The target is the glycerol uptake operon antiterminator regulatory protein from Gammaproteobacteria.

Target sequence: MFLNNTIIPSVRKYRHFEQALACPSEYVLLSEANIGNLQSLIGKCHQSGKKVLIHLELLGGFKPDQSGISLLKNYYKVDGVISSNLSALRFAKKEGLLTIFRVLLIDSRSLDQSIDIVKHNPPDAIEILPAEYACQCLELISRNLKGFDVMFIAGGFVKRKYLVDKIFHAGFKGITTSEPGLW

Starting minibinder sequence: GRKGELPFDDDPRAGALGRRLVALALDADADDDETERVLSELYDASPDKGQFFYFAAILAEDFGTDRFRRVYLRWLRRNGFTAEYEEVANS

Predicted complex (target, then binder):
């Protein structure tokens, strides 16, 4: 939809920020931001024509309640949020933010619970980690979510080109990676 | 599912510990000693130690907070996991 075989730079080290702004992706994921530097970072991203995604749990100094999410949308001008927090994602959806539900593949019970969660509160996308396991599970997950308009993104330990190719071949539309060489 | 040999599928206790560890990894205010305790319990409950280290490394390097990375490195050192320590410390 908005992503078509896109590699989203996940900026975890400040020295890589400018490389992320120079890459082809429409989106940049800020993984090491806090409420003190967020406005400046987003401003630079928008000046470079980039939309900004934030990991809610990793945003320093931030409370993901209704007021906090409203500030992200309306004051900071964040474009989307990634989270495992359902109430925060519900607030974000009401504000018109892009919503990405984060699924870490732990065991089959946890995966079944995550699928049920998505059915009851469909996000715009699901980020599935680790990417190696995500490739093995995508057919099952997509079959269980047949009829839902949800995009699949893979992340976690995506450090090599061959894995990027494998992920896209499996049917994912997006990849998150902190490896600047893959941007 | 049997085709998705997910890290902790074979033991409900390991699954619960894995889920707890994820919650601790995402909580910047979590207790460091509890985090180390859950790491030890999950390690002990994991028949495939390679999968344990892969899972924990993803939490430390790509998923969780800087607090978790620091605590995991300390836990690796304290338990003599030198190769695993070097892998995460140099990432």
């Amino acid at each position: 939809m908005f992503l078509n075989n896109t590699i989203i730079p996940s900026v975890r080290k400040y020295r890589h920020f400018e490389q992320a702004l120079a890459c082809p992706s429409e989106y940049v994921l800020l993984s090491e931001a806090n409420i003190g530097n967020l406005q400046s970072l987003i401003g630079k991203c928008h000046q470079s024509g980039k939309k900004v995604l934030i990991h809610l749990e990793l945003l320093g100094g931030f409370k993901p309640d209704q007021s906090g999410i409203s500030l992200l949308k309306n004051y900071y001008k964040v474009d989307g949020v990634i989270s495992s927090n359902l109430s925060a994602l519900r607030f974000a959806k009401k504000e018109g933010l892009l919503t990405i539900f984060r699924v870490l593949l732990i065991d089959s019970r946890s995966l079944d619970q995550s699928i049920d969660i998505v059915k009851h509160n469909p996000p715009d996308a699901i980020e599935i980690l680790p990417a190696e396991y995500a490739c093995q599970c995508l057919e099952l997950i997509s079959r269980n979510l047949k009829g839902f308009d949800v995009m699949f993104i893979a992340g976690g330990f995506v450090k090599r080109k061959y894995l990027v190719d494998k992920i896209f071949h499996a049917g994912f539309k997006g990849i998150t990676t902190s490896e600047p060489g893959l941007w | 599912g049997r085709k998705g040999e997910l890290p902790f599928d074979d033991d409900p206790r390991a699954g619960a510990l894995g889920r707890r560890l994820v919650a601790l990894a995402l909580d910047a205010d979590a207790d460091d000693d509890e985090t180390e305790r859950v790491l030890s319990e999950l390690y002990d409950a994991s028949p495939d130690k390679g999968q344990f280290f892969y899972f924990a490394a993803i939490l430390a390097e790509d998923f969780g907070t800087d607090r978790f990375r620091r605590v995991y490195l300390r836990w690796l050192r304290r338990n003599g996991f030198t190769a695993e320590y070097e892998e995460v410390a140099n990432s």

All structures and binding outcomes here are computed predictions, with no experimental measurements behind them.

## Y54A and D62E

Is a gain, a loss or no change predicted from Y54A and D62E, both in the binder's third helix?

No change, so the starting design remains the current lead. Alanine gives up the tyrosine's packing against target P130 and Y133 and only grazes F157. At binder position 62, the longer glutamate trades a hydrogen bond to the backbone of target F157 for a backbone hydrogen bond with target R102. The mutations may offset each other, or both may matter little.

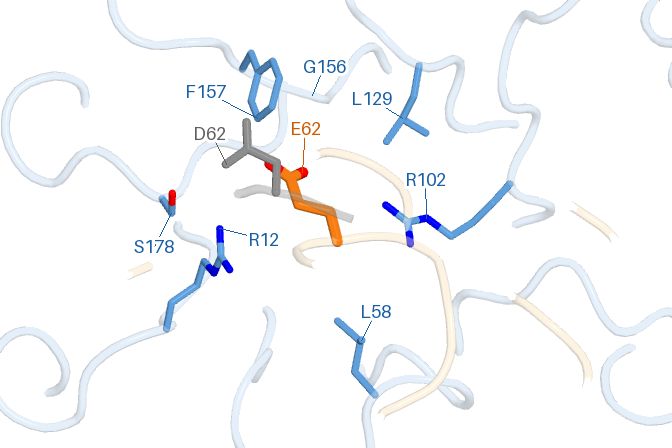
D62E, with the old side chain in gray, the new one in orange, and target residues including R102, G156 and F157 in blue. Here and below, any dashes link polar atoms that lie close in one sampled model; only those that persist from model to model count as bonds in the text.

## E5L and Q51V

Is the variant with E5L and Q51V worth pursuing for binding?

Yes, it is predicted to bind better, and it becomes the current lead. In the binder's opening loop, E5 only brushes target Y133, whereas leucine lies against target Q136 and C137 and makes a backbone hydrogen bond with Q136. In the third helix, Q51V gives up a hydrogen bond to target Y133. The added nonpolar packing could explain the gain, but neither mutation is tested alone.

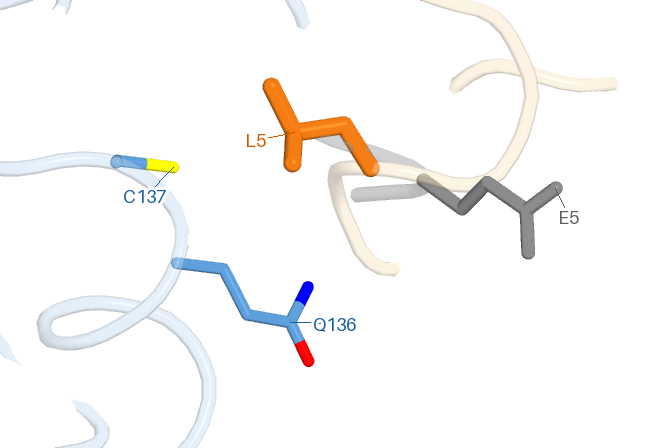
E5L beside target Q136 and C137.

## S91R

Does S91R, at the binder's C-terminus, sacrifice binding strength?

No, predicted strength is preserved, and the current lead keeps serine. Arginine retains the backbone hydrogen bond with target K13 and reaches target F157, but brings its positive charge near target K159. The extra packing and the repulsion may cancel.

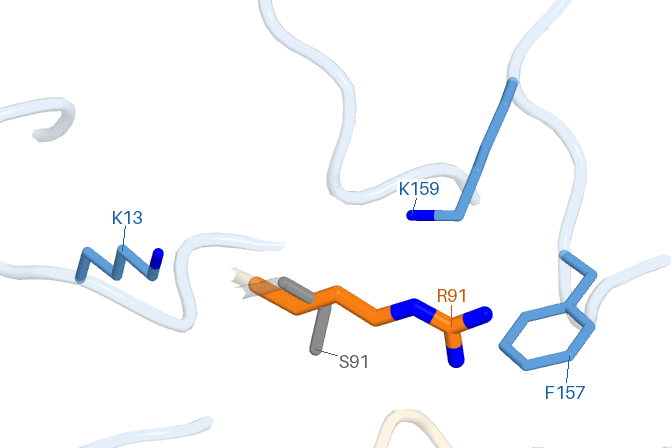
S91R with target K13, F157 and K159.

## F63I

Would F63I, in the third helix, be a gain or a loss for binding to the target?

Neither one, by prediction, so it is not carried forward. Isoleucine rests against target R102, L104 and L129, just as phenylalanine does. Some neighboring contacts disappear, including that of binder F55 with target L104, at no evident cost. This patch seems to accept a sizable hydrophobic side chain without requiring a ring.

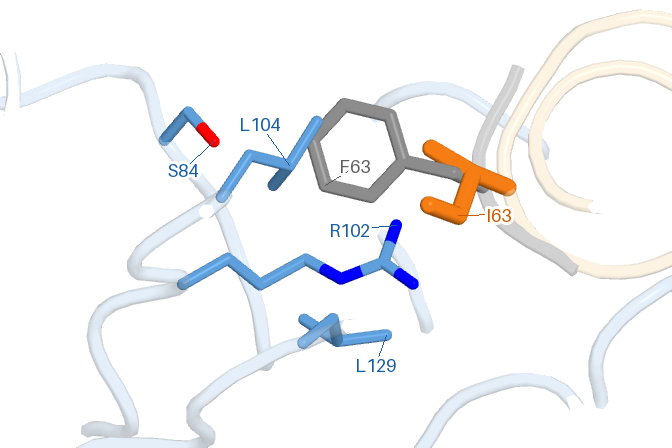
F63I among target S84, R102, L104 and L129.

## I58V

Can you tell me whether I58V leaves binding better or worse than in the current lead?

Better, as modelled, and the mutation is kept. This third-helix residue holds on to target P130, G156 and F157 and adds L129. Elsewhere, binder Y54 gains a hydrogen bond to the backbone of target E132, binder G4 gains a backbone hydrogen bond with target Q136, and binder L6 meets target S108. Valine is branched like isoleucine but one carbon smaller, which may let the binder settle more snugly.

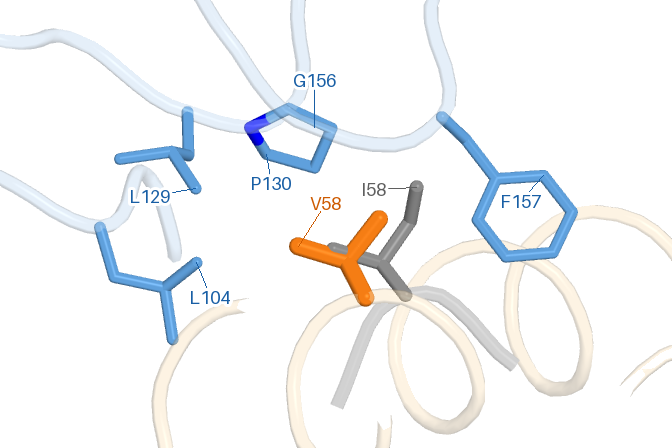
I58V with target L104, L129, P130, G156 and F157.

## N90G

Should I expect N90G to leave binding intact, or change it?

Expect it to stay intact; the current lead keeps asparagine. Position 90, in the binder's fifth helix, makes only glancing contact with target K13 in either form, so there is probably little to lose by removing the side chain.

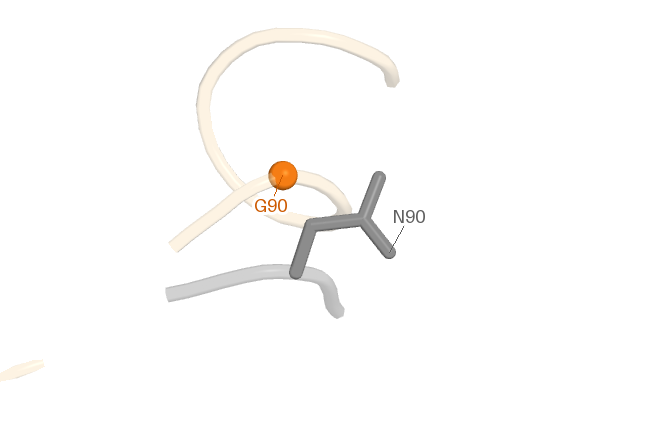
N90G, with no target residue near enough to be drawn.

## F8A

Gain, loss or no change from F8A, in the opening loop?

A large predicted loss, so phenylalanine stays. The local contacts do not explain it: alanine keeps the backbone-to-backbone hydrogen bond with target I106 and even packs against that residue. Farther along the loop, however, binder G4 and L5 lose their hold on target Q136. The aromatic ring may support the loop's shape in a way that a methyl group cannot.

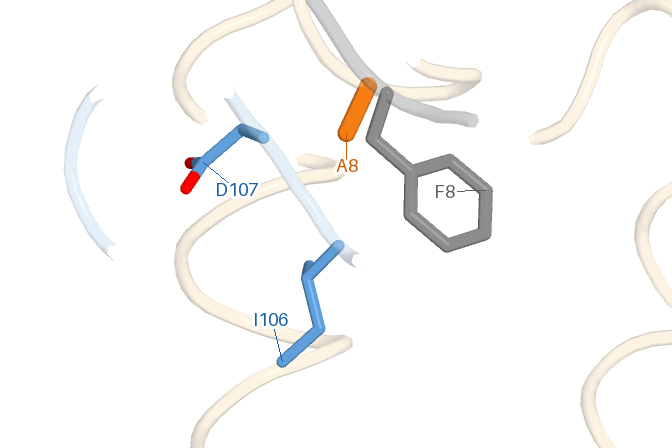
F8A next to target I106 and D107.

## P7M

Is the P7M variant worth pursuing for binding?

No, it is predicted to bind worse and is set aside. This loop proline nestles against target L105, I106 and Y133. Methionine keeps Y133, reaches target P130 and forms a backbone-to-backbone hydrogen bond with I106, but loses the packing against L105 and I106. Binder Y54 also loses its contacts with target E132. Proline's compact ring restricts the backbone, and a long, flexible replacement probably holds the loop less well.

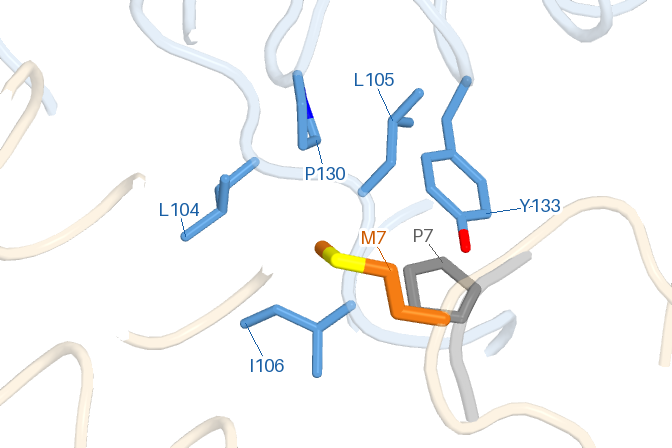
P7M among target L104, L105, I106, P130 and Y133.

## F63L

Does F63L sacrifice binding strength?

No, computed strength is preserved, and the current lead is unchanged. Leucine reproduces the phenylalanine's packing against target R102 and L104. Together with F63I, this suggests that hydrophobic bulk of several shapes serves at this third-helix position.

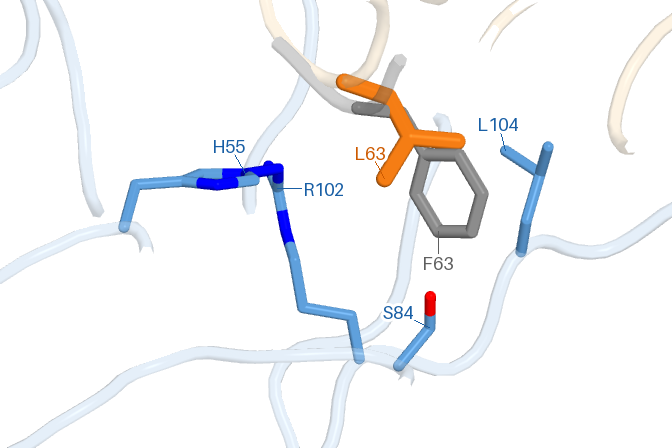
F63L with target H55, S84, R102 and L104.

## G18K and R19H

Would G18K with R19H, both in the first helix, be a gain or a loss for binding?

A predicted loss, and neither is kept. Lysine adds packing against target I106, which glycine scarcely reaches. Histidine stays against I106 and removes a like-charge pairing with target R109, but it replaces arginine's salt bridge to target D107 with a hydrogen bond. Binder G4 and L5 also let go of target Q136. Since histidine is mostly uncharged, the missing salt bridge is a plausible cause, though the lysine could share the blame.

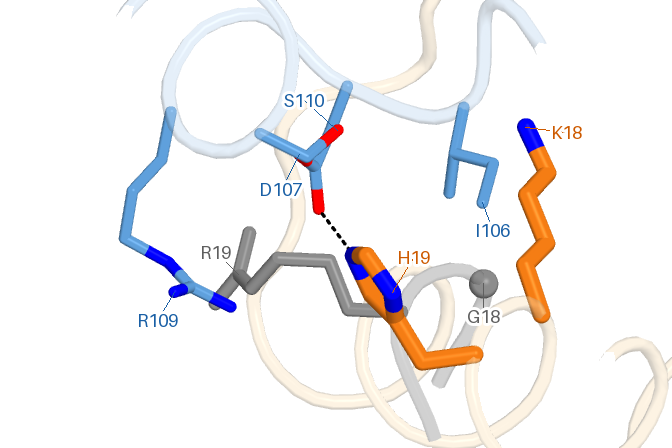
G18K and R19H beside target I106, D107, R109 and S110.

## E61V

Does E61V leave the binder holding the target better or worse than the current lead does?

Better, according to the prediction, and this variant takes over as the current lead. Both side chains sit in the third helix against target F157, and the backbone hydrogen bond with target R12 persists. Binder F63 gains a backbone hydrogen bond with target R102. A nonpolar valine may suit the F157 ring better than a charged glutamate, which is costly to shield from water.

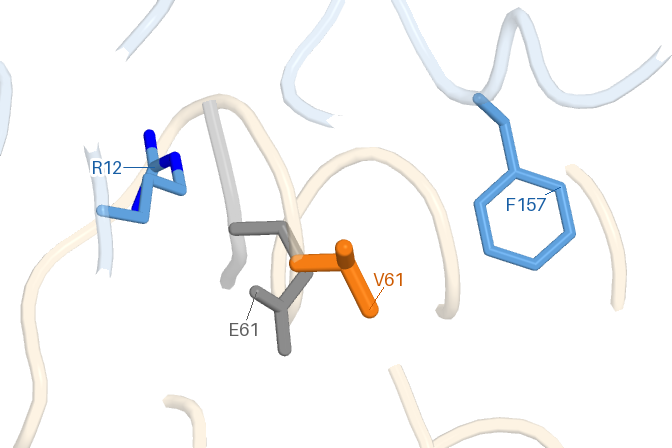
E61V with target R12 and F157.

## G15S and S91D

Should I expect G15S together with S91D to leave binding intact, or change it?

Expect a change for the worse, so both are dropped. Serine in the first helix packs against target D107 and hydrogen-bonds to it, where glycine hardly makes contact. The terminal aspartate turns a hydrogen bond with target K159 into a salt bridge, but loses the backbone hydrogen bond with target K13 and sits near the negative charge of target E179. Repulsion at the terminus may outweigh the new bonds, although the two mutations cannot be judged separately.

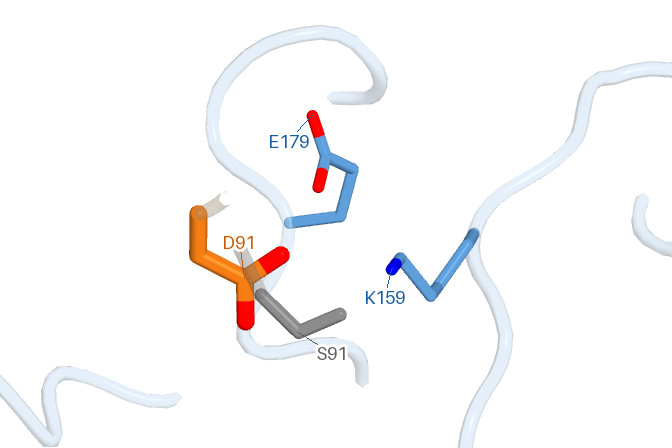
S91D near target K159 and E179, with the old binder laid onto the new pose.

## L5T and G15A

Gain, loss or no change from L5T combined with G15A?

No predicted change, and the current lead stands. Threonine in the opening loop only skims target Y133 and Q136, and the backbone hydrogen bonds from binder positions 4 and 5 to Q136 vanish. Alanine in the first helix adds packing against target D107. Either that compensates, or the Q136 contacts matter less than their disappearance in weaker variants would suggest.

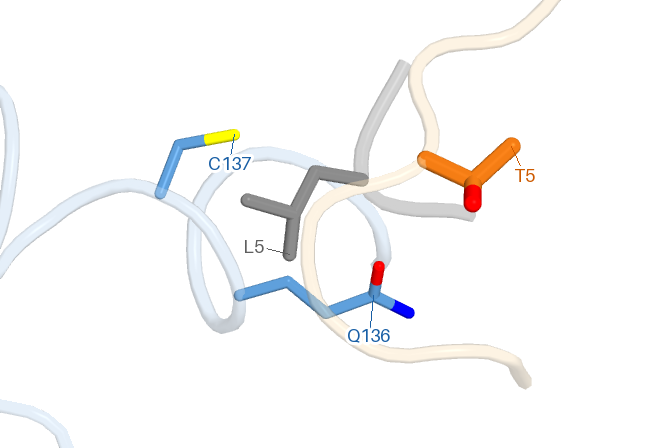
L5T beside target Q136 and C137.

## P7W and Y54L

Is the variant with P7W and Y54L worth pursuing for binding?

No, it is predicted to bind far worse, and it is discarded. Tryptophan finds no stable contact with the target, forfeiting the loop proline's packing against target L105, I106 and Y133. In the third helix, leucine still meets target P130, E132, Y133 and F157, but it has no hydroxyl and loses the hydrogen bond to the E132 backbone. The P7M result makes the missing proline a likely contributor, without clearing Y54L.

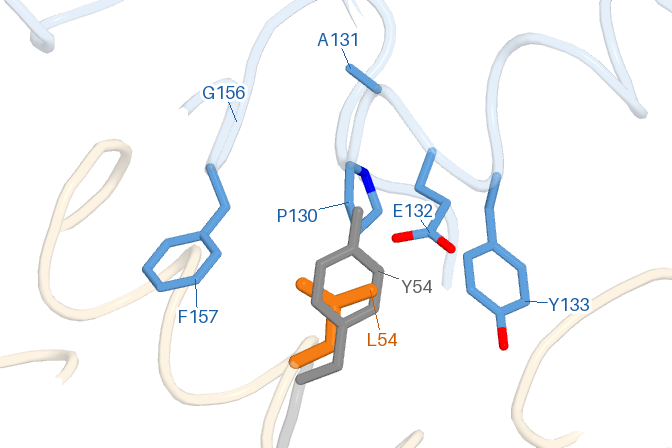
Y54L among target residues including P130, E132, Y133 and F157.

## A16E

Does A16E, in the first helix, sacrifice binding strength?

No, modelled strength is preserved, and the current lead retains alanine. That alanine lies just at the edge of target D107, while glutamate makes no lasting target contact and probably faces solvent. Binder R19 gains a hydrogen bond to target S110, with no apparent benefit.

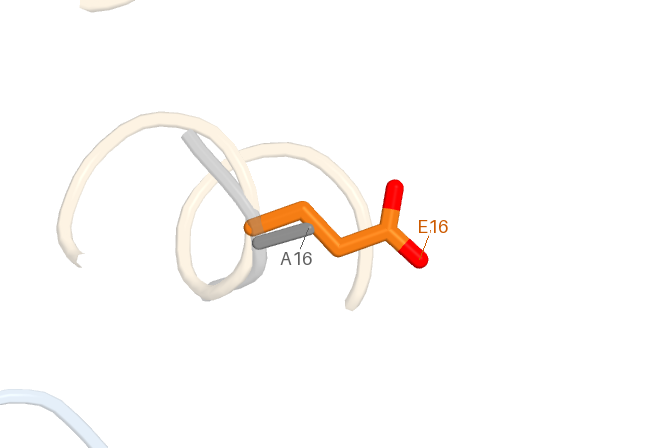
A16E, with no target residue close enough to be shown.

## V22A

Would V22A be a gain or a loss for binding to the target?

A predicted gain, and the mutation is kept. Valine in the first helix presses against target L104 and I106, whereas alanine only just reaches them. Reduced contact does not itself explain the improvement; the smaller side chain may relieve crowding.

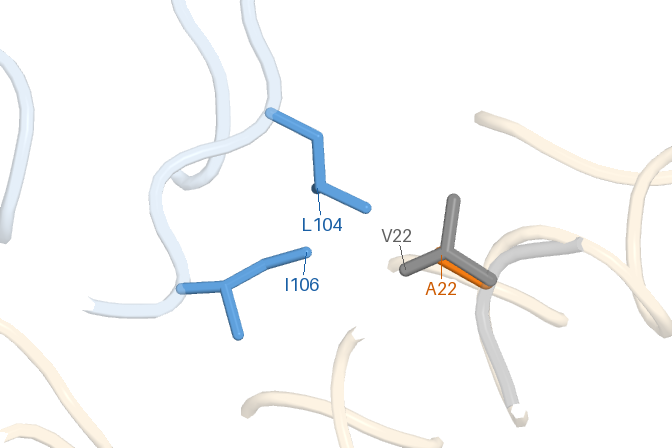
V22A with target L104 and I106.

## The best design

The best design overall carries E5L, V22A, Q51V, I58V and E61V. It is predicted to bind far better than the starting design, and its interface is modelled with confidence.

Final sequence: GRKGLLPFDDDPRAGALGRRLAALALDADADDDETERVLSELYDASPDKGVFFYFAAVLAVDFGTDRFRRVYLRWLRRNGFTAEYEEVANS

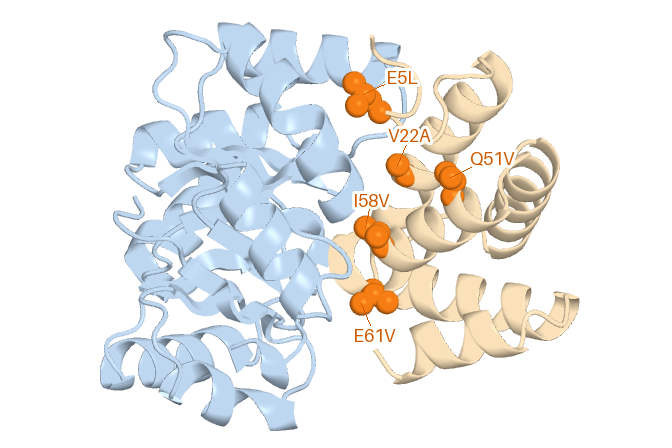
The whole final complex, with the target in pale blue, the binder in pale orange, and side chains that differ from the start as orange spheres.

## What does this target want from a binder?

The predictions favor an opening loop that follows target residues 105 to 108, with binder L6 and P7 supplying nonpolar packing, F8 pairing its backbone with target I106, and D9 hydrogen-bonding to target S108. Proline at binder position 7 and phenylalanine at 8 are the clearest residues to preserve. Leucine at 5 is favored together with valine at 51, though its own contribution is uncertain.

Around target P130 and F157, they favor compact hydrophobic side chains on the binder's third helix, with valine at both 58 and 61. Binder Y54 offers packing and hydrogen bonds there but is not shown to be essential, and position 63 accepts phenylalanine, leucine or isoleucine. In the first helix, they favor a small alanine at 22 and probably an arginine at 19 to pair with target D107.

The predictions argue against methionine or tryptophan at binder position 7, alanine at 8, and the combinations G18K with R19H and G15S with S91D. They show no benefit from A16E, N90G or S91R. An added contact does not guarantee a predicted gain, and at positions 22, 58 and 61 the smaller, nonpolar side chain is the one favored.